Engineer: The target is a phage protein, or possibly one domain of it: MVGISMRDTERNILNIFKTLFDEYTLSNQRALLEIERNHHGYLSINFLHYHDSYKTNNKLVQIHEINPDIHERIKNLIIEVLRGHRKIKKGA

The starting design is a 79-residue minibinder: SDGRIYPVIVILTIVNRSKSGILISQTRRVFAFDKLKDAVDLGWDLIKGTDENFHGHSRITVYFDEKKDAWVLDITLYN

The two are predicted to dock like this:
Amino acid sequence: MVGISMRDTERNILNIFKTLFDEYTLSNQRALLEIERNHHGYLSINFLHYHDSYKTNNKLVQIHEINPDIHERIKNLIIEVLRGHRKIKKGA
Amino acid sequence: SDGRIYPVIVILTIVNRSKSGILISQTRRVFAFDKLKDAVDLGWDLIKGTDENFHGHSRITVYFDEKKDAWVLDITLYN
């Protein structure tokens, strides 16, 4: 698309969402995957994992565009959860 | 991940509110796609480049609806 100007962090979140979406559709885990753009134009990915081992039967993990230092680590965490290899720890 | 191919349902909601927060209009459209890629491309275009015409935030929520045996992309755009 000609004329689109995009922040590097914005592009990274969009790319992460595409990767997570592909993993999500292949997963047998009960979860909700969400991307949103706030009123300031910044993106966030929300991932909610459902599992009986959690105190409230669910755990939320977020990837905020404005925190780029955590993008890769949290992306990999969510992939591992979707693949059934781990659960979300407290404080993740 | 049972190897079955499920249809994809896109629910697009557009919410228009006044500056004071009063709801002006809300429209909802439902689309069915045979291919997940086509639904994702629609969501991608809405998040990536068309938001300059919407002065609020936008959201895409993905889940599997067990009642419909279908993937759901629930897209909300706030104008």

What does the site look like?

Analyst: The target offers a helical stretch carrying Leu14, Phe17, Phe21 and Tyr24, beside a strand running from Ala31 to Asn38. The starting design has no reliable placement against it. All structures and effects on binding here are computed, presumably sensible guesses rather than measurements. Each design is built on the best so far, the incumbent, and compared with it.

Engineer: What does H57E do, in a binder loop?

Analyst: It ranks far higher and becomes the incumbent. The binder now takes a definite pose, with its Glu57 against target Asn38 and His39. A carboxylate may suit these polar neighbours better than histidine, though there is no trustworthy earlier pose to compare.

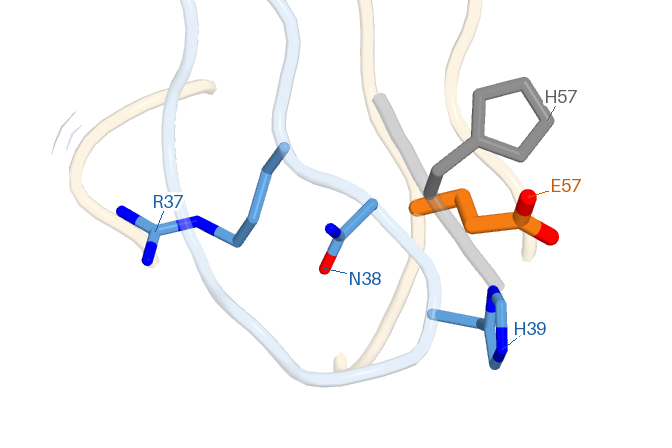
H57E with target Arg37, Asn38 and His39; the old side chain is gray, the new one orange and the target's residues blue. Dashes in these pictures mark polar contacts in a single prediction; the text follows the consensus of the predictions, so the two can differ.

Engineer: And V40A in the binder's first helix, with F54Y in the following loop?

Analyst: A predicted gain, and both are carried forward. Binder Ala40 rests on target Phe21, as valine did, while neither ring at position 54 makes a lasting target contact. The smaller alanine might let the helix settle more comfortably, but the contacts don't explain the gain or single out either substitution.

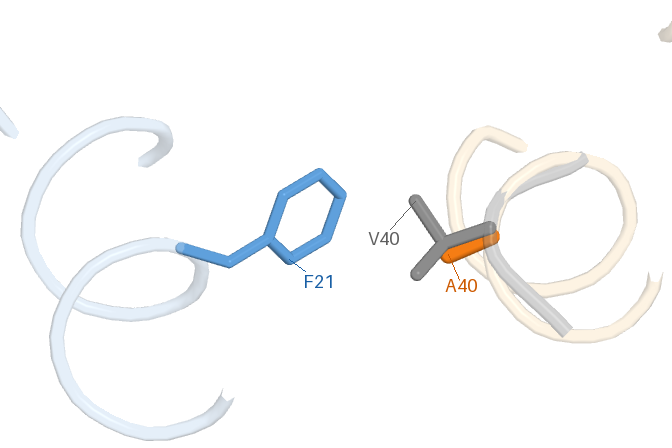
V40A beside target Phe21.

Engineer: What about Y63H with F64W, in the binder's third strand?

Analyst: That design ranks far lower. Binder Tyr63 lay against target Leu32, and binder Phe64 made a backbone hydrogen bond to target Tyr24. The histidine only grazes target Tyr24 and Ala31, and the tryptophan hardly meets Tyr24. Both positions loosen, so either could be responsible.

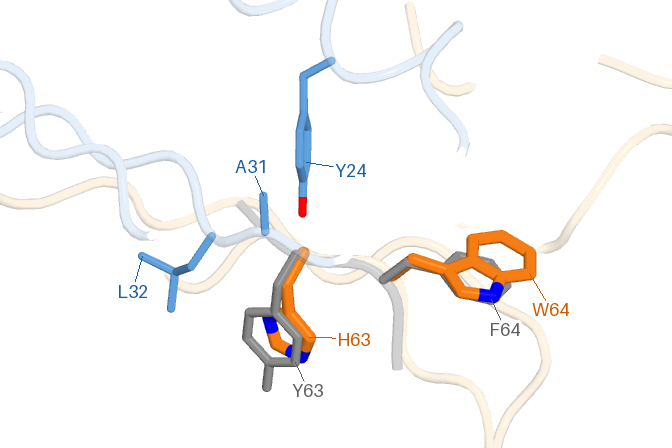
Y63H and F64W with target Tyr24, Ala31 and Leu32.

Engineer: How do L36V in the helix and E66F in a loop fare together?

Analyst: They bring a large predicted loss. Valine keeps leucine's contacts with target Phe21 and Thr25, but phenylalanine cannot replace the salt bridge from binder Glu66 to target Arg30. Binder Asp51 also loses its bridge to target Arg37. Lost charge pairing is a plausible cause, though neither substitution is isolated.

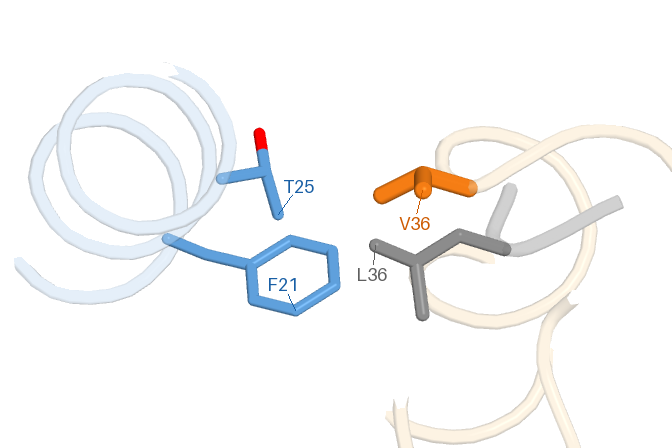
L36V beside target Phe21 and Thr25.

Engineer: And R59H, in the third strand?

Analyst: It is predicted to be severely damaging. Binder Arg59 lay along target Glu34 and Glu36; with histidine, the complex has no dependable pose. A long, positive side chain probably suits that acidic pair better than a short, mostly neutral ring.

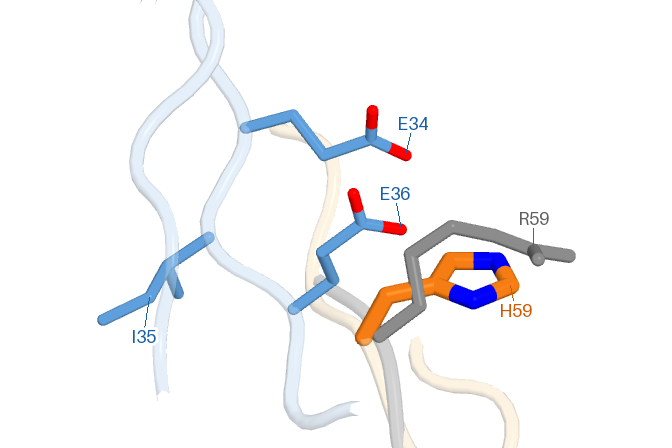
R59H with target Glu34, Ile35 and Glu36.

Engineer: What happens with F64A alone?

Analyst: It ranks far below the incumbent. The backbone hydrogen bond to target Tyr24 goes, as does the salt bridge between binder Glu66 and target Arg30. Alanine has the same backbone atoms, so I infer that the phenyl ring helps hold this end of the strand in position.

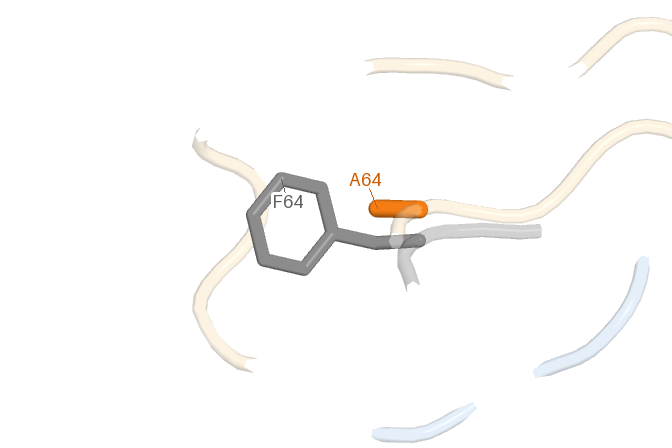
F64A, with no target residue near enough to be drawn.

Engineer: How about I47R, in the helix?

Analyst: A predicted loss. Binder Ile47 touched target Ile35 and made a backbone hydrogen bond to target Arg37. Arginine gives up both and brings its positive charge near that same Arg37, apparently trading a hydrophobic contact for repulsion.

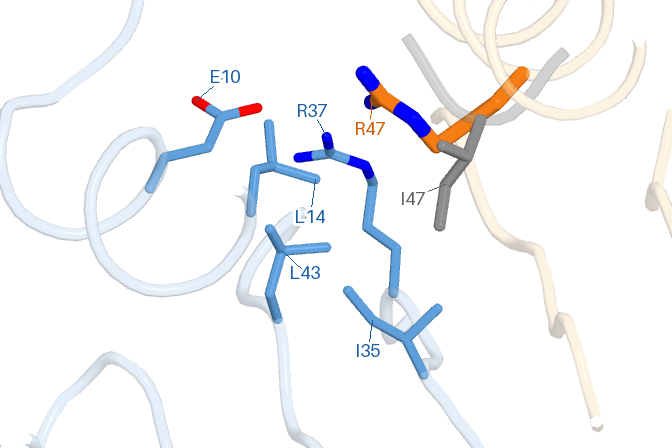
I47R with target Leu14, Ile35 and Arg37.

Engineer: And R59K with I60A, neighbours in the third strand?

Analyst: The pair ranks far lower. Lysine still lies along target Glu34 and Glu36. Alanine preserves the backbone pairing with target Ile35 but loses isoleucine's packing against it, and binder Asp51 separates from target Arg37. The missing hydrophobic bulk may matter, although the lysine could contribute too.

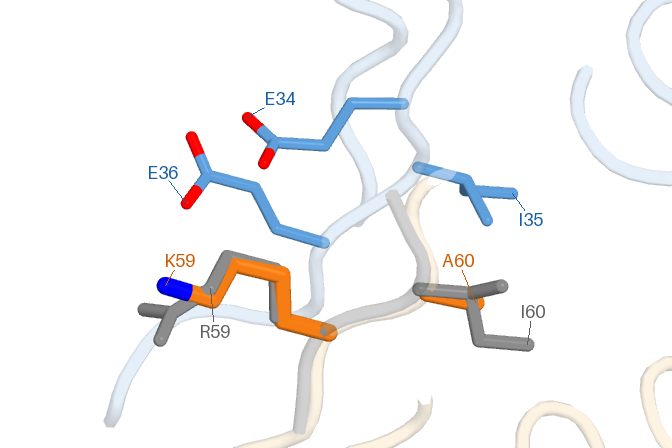
R59K and I60A opposite target Glu34, Ile35 and Glu36.

Engineer: What does Y63I do?

Analyst: It is predicted to be tolerated, ranking about level, so the incumbent stays. Isoleucine covers target Leu32 as tyrosine did, and binder Glu66 adds packing against target Arg30. Hydrophobic contact seems sufficient here, with no need for a ring or hydroxyl.

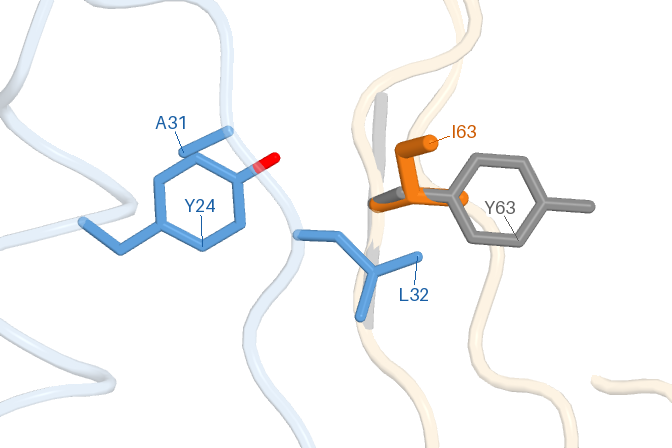
Y63I with target Tyr24, Ala31 and Leu32.

Engineer: And T61W, in the same strand?

Analyst: The predicted loss is large. Binder Thr61 sat against target Leu32 and Glu34, hydrogen bonding to the latter. With tryptophan, no convincing pose remains. It removes the hydroxyl and is probably too bulky to let the two strands lie together.

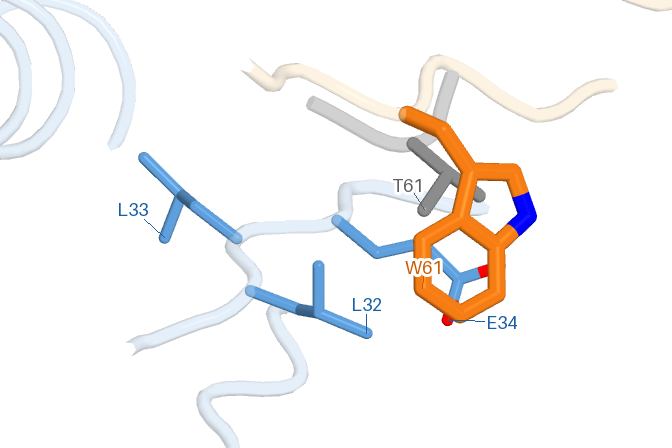
T61W with target Leu32, Leu33 and Glu34.

Engineer: What about its neighbour, V62Y?

Analyst: That ranks lower. Binder Val62 nestled against target Phe21 and Tyr24. Tyrosine keeps the backbone pairing with target Leu33, contacts target Phe17 and Phe21, and adds a backbone hydrogen bond to target Tyr24. However, binder Asp51 loses its bridge to target Arg37, suggesting that making room for the ring shifts the binder.

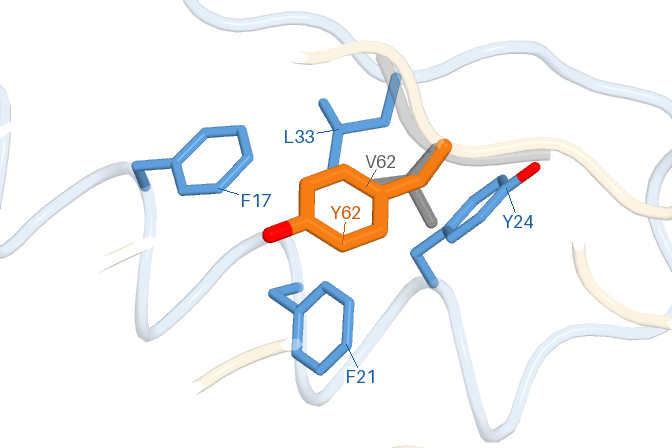
V62Y among target Phe17, Phe21, Tyr24 and Leu33.

Engineer: How does D51I fare, in the helix?

Analyst: It is predicted to be strongly advantageous, and this design becomes the incumbent. Binder Asp51 formed a salt bridge with target Arg37 but also sat near the like charge of target Glu10. Isoleucine instead fits against target Leu14, Ile35 and Leu43, with a backbone hydrogen bond to Arg37. Covering that hydrophobic patch appears to be worth more than the salt bridge.

Other contacts adjust as well. Binder Ile47 now meets target Phe17 and Phe21 and gives up its backbone hydrogen bond to target Arg37, while binder Tyr54 gains one. Binder Leu36 leaves target Phe21.

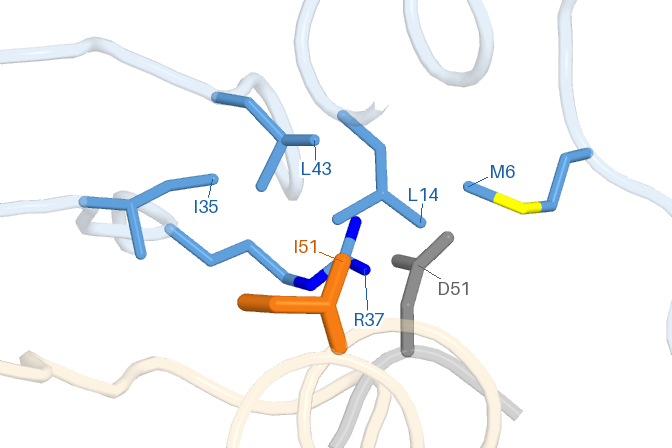
D51I, with the old binder laid onto the new pose, near target Leu14, Ile35, Arg37 and Leu43.

Engineer: And A40T with I47R, both in that helix?

Analyst: Together they rank far lower. Threonine retains alanine's contact with target Phe21, whereas arginine keeps target Phe17 but loses Phe21. Binder Trp44 also comes away from target Leu14. A charge probably suits this aromatic surface poorly, consistent with the earlier I47R, but threonine's share is unknown.

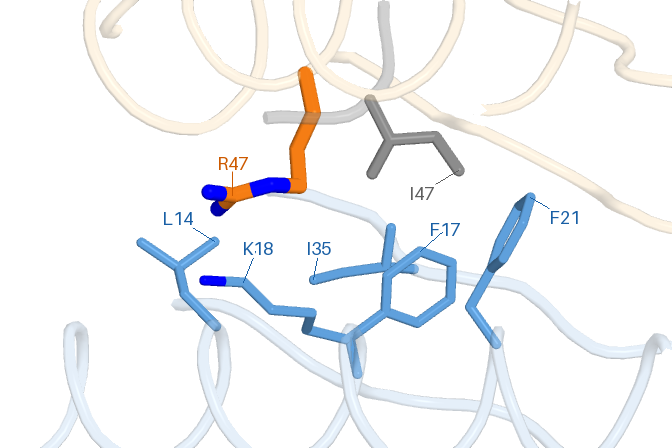
I47R with target Leu14, Phe17, Lys18 and Phe21.

Engineer: What about L36M with E52L, toward opposite ends of the helix?

Analyst: The ranking is essentially unchanged, and neither is kept. Binder Leu36 and Glu52 only skimmed the target. Methionine now reaches target Thr25 and leucine reaches target Met6 and Leu14, while binder Tyr54 loses its backbone hydrogen bond to target Arg37. The added contacts bring no net predicted benefit.

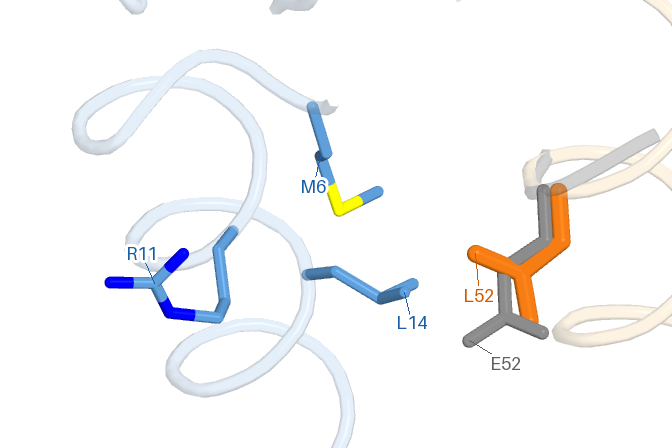
E52L near target Met6, Arg11 and Leu14.

Engineer: And I51Q?

Analyst: A large predicted loss. Glutamine keeps the contact with target Leu14 and adds a hydrogen bond to target Arg37, but loses target Ile35 and Leu43. Farther off, binder Tyr63 slips from target Leu32. As with aspartate, a polar interaction seems a poor exchange for filling the hydrophobic patch.

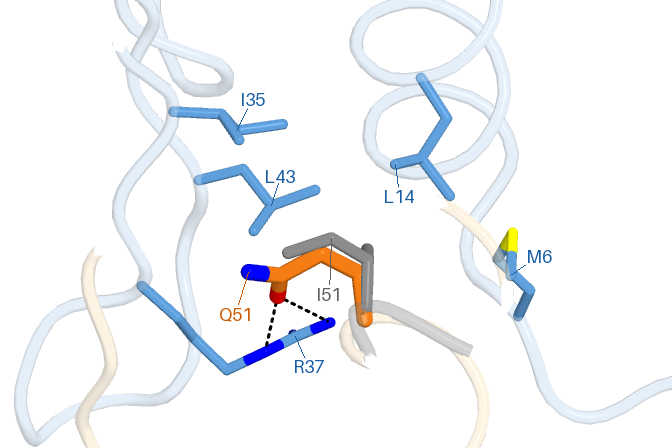
I51Q with target Leu14, Ile35, Arg37 and Leu43.

Engineer: What does L36K do alone?

Analyst: It is predicted to be neutral, and the incumbent stands. Where leucine brushed target Thr25 and Leu26, lysine lies against Thr25 and hydrogen bonds to its backbone. This position is probably exposed enough to accommodate a charge.

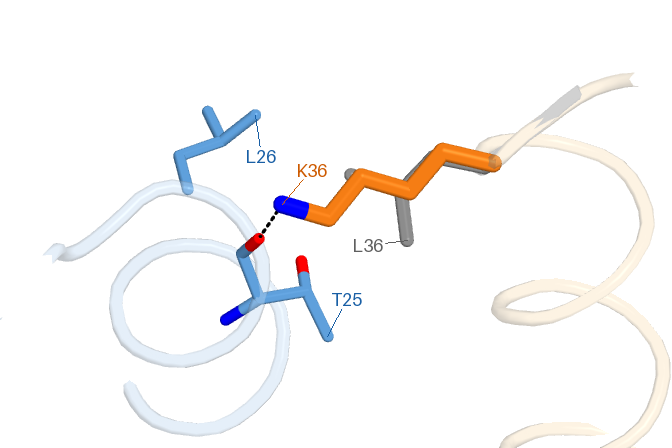
L36K beside target Thr25 and Leu26.

Engineer: And E52I in the helix, with H55R in the loop after it?

Analyst: That combination ranks far lower. Both original residues made only glancing contact. Isoleucine meets target Leu14, and arginine bridges to target Glu10 but also approaches target Arg7 and Arg37. Binder Ala40 and Tyr63 lose their packing, and binder Phe64 its hydrogen bond. Repulsion may displace the binder, though the two substitutions cannot be separated.

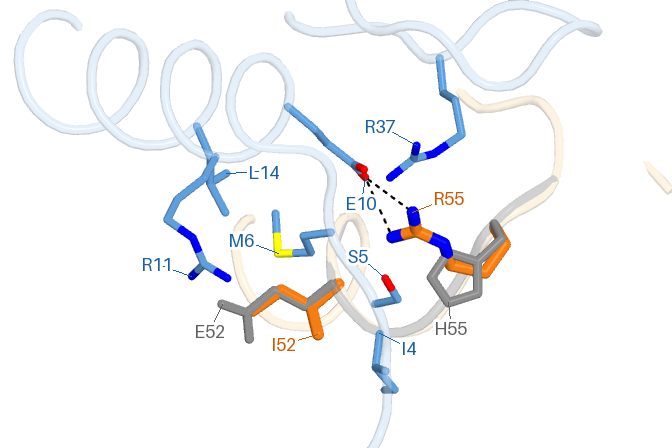
H55R and E52I with target Met6, Glu10, Leu14 and Arg37.

Engineer: Which design ranks highest overall?

Analyst: The one carrying V40A, D51I, F54Y and H57E. It ranks far above the start and has a confidently predicted interface: SDGRIYPVIVILTIVNRSKSGILISQTRRVFAFDKLKDAADLGWDLIKGTIENYHGESRITVYFDEKKDAWVLDITLYN

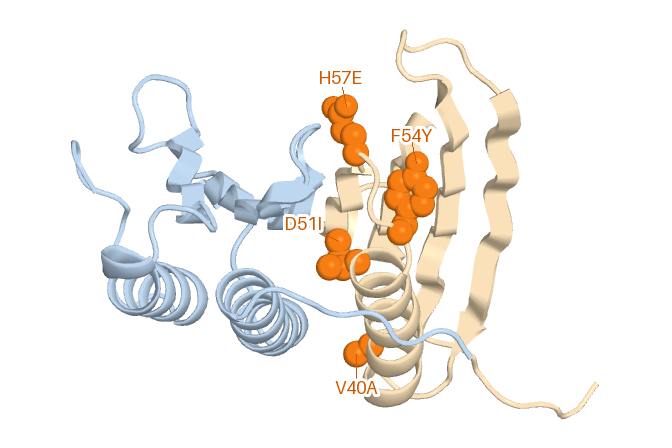
The whole final complex, target pale blue and binder pale orange, with side chains that differ from the start as orange spheres.

Engineer: So what does this target want from a binder?

Analyst: The predictions favor a strand paired with the target's strand, and a helix covering the hydrophobic surface alongside. Binder Ser58, Ile60 and Val62 pair through their backbones with target Arg37, Ile35 and Leu33. The favored binder side chains there are a long, positive Arg59 facing the target's glutamates, a small, polar Thr61, branched hydrophobics at 60 and 62, tyrosine or isoleucine at 63, and phenylalanine at 64. Binder Glu57 and Glu66 flank the strand, meeting target His39 and Arg30 respectively.

On the binder's helix, they favor isoleucine at 51 for target Leu14, Ile35 and Leu43, and a nonpolar face of Ala40, Trp44 and Ile47 around target Phe21. Binder Trp71 covers target Tyr24 and Thr25, though neither tryptophan is varied here. Binder position 36 appears permissive.

The predictions argue against polar residues at binder position 51, arginine at 47, histidine at 59, large rings at 61 or 62, and alanine at 64. An extra hydrogen bond or salt bridge is not expected to help when hydrophobic packing is lost along the way.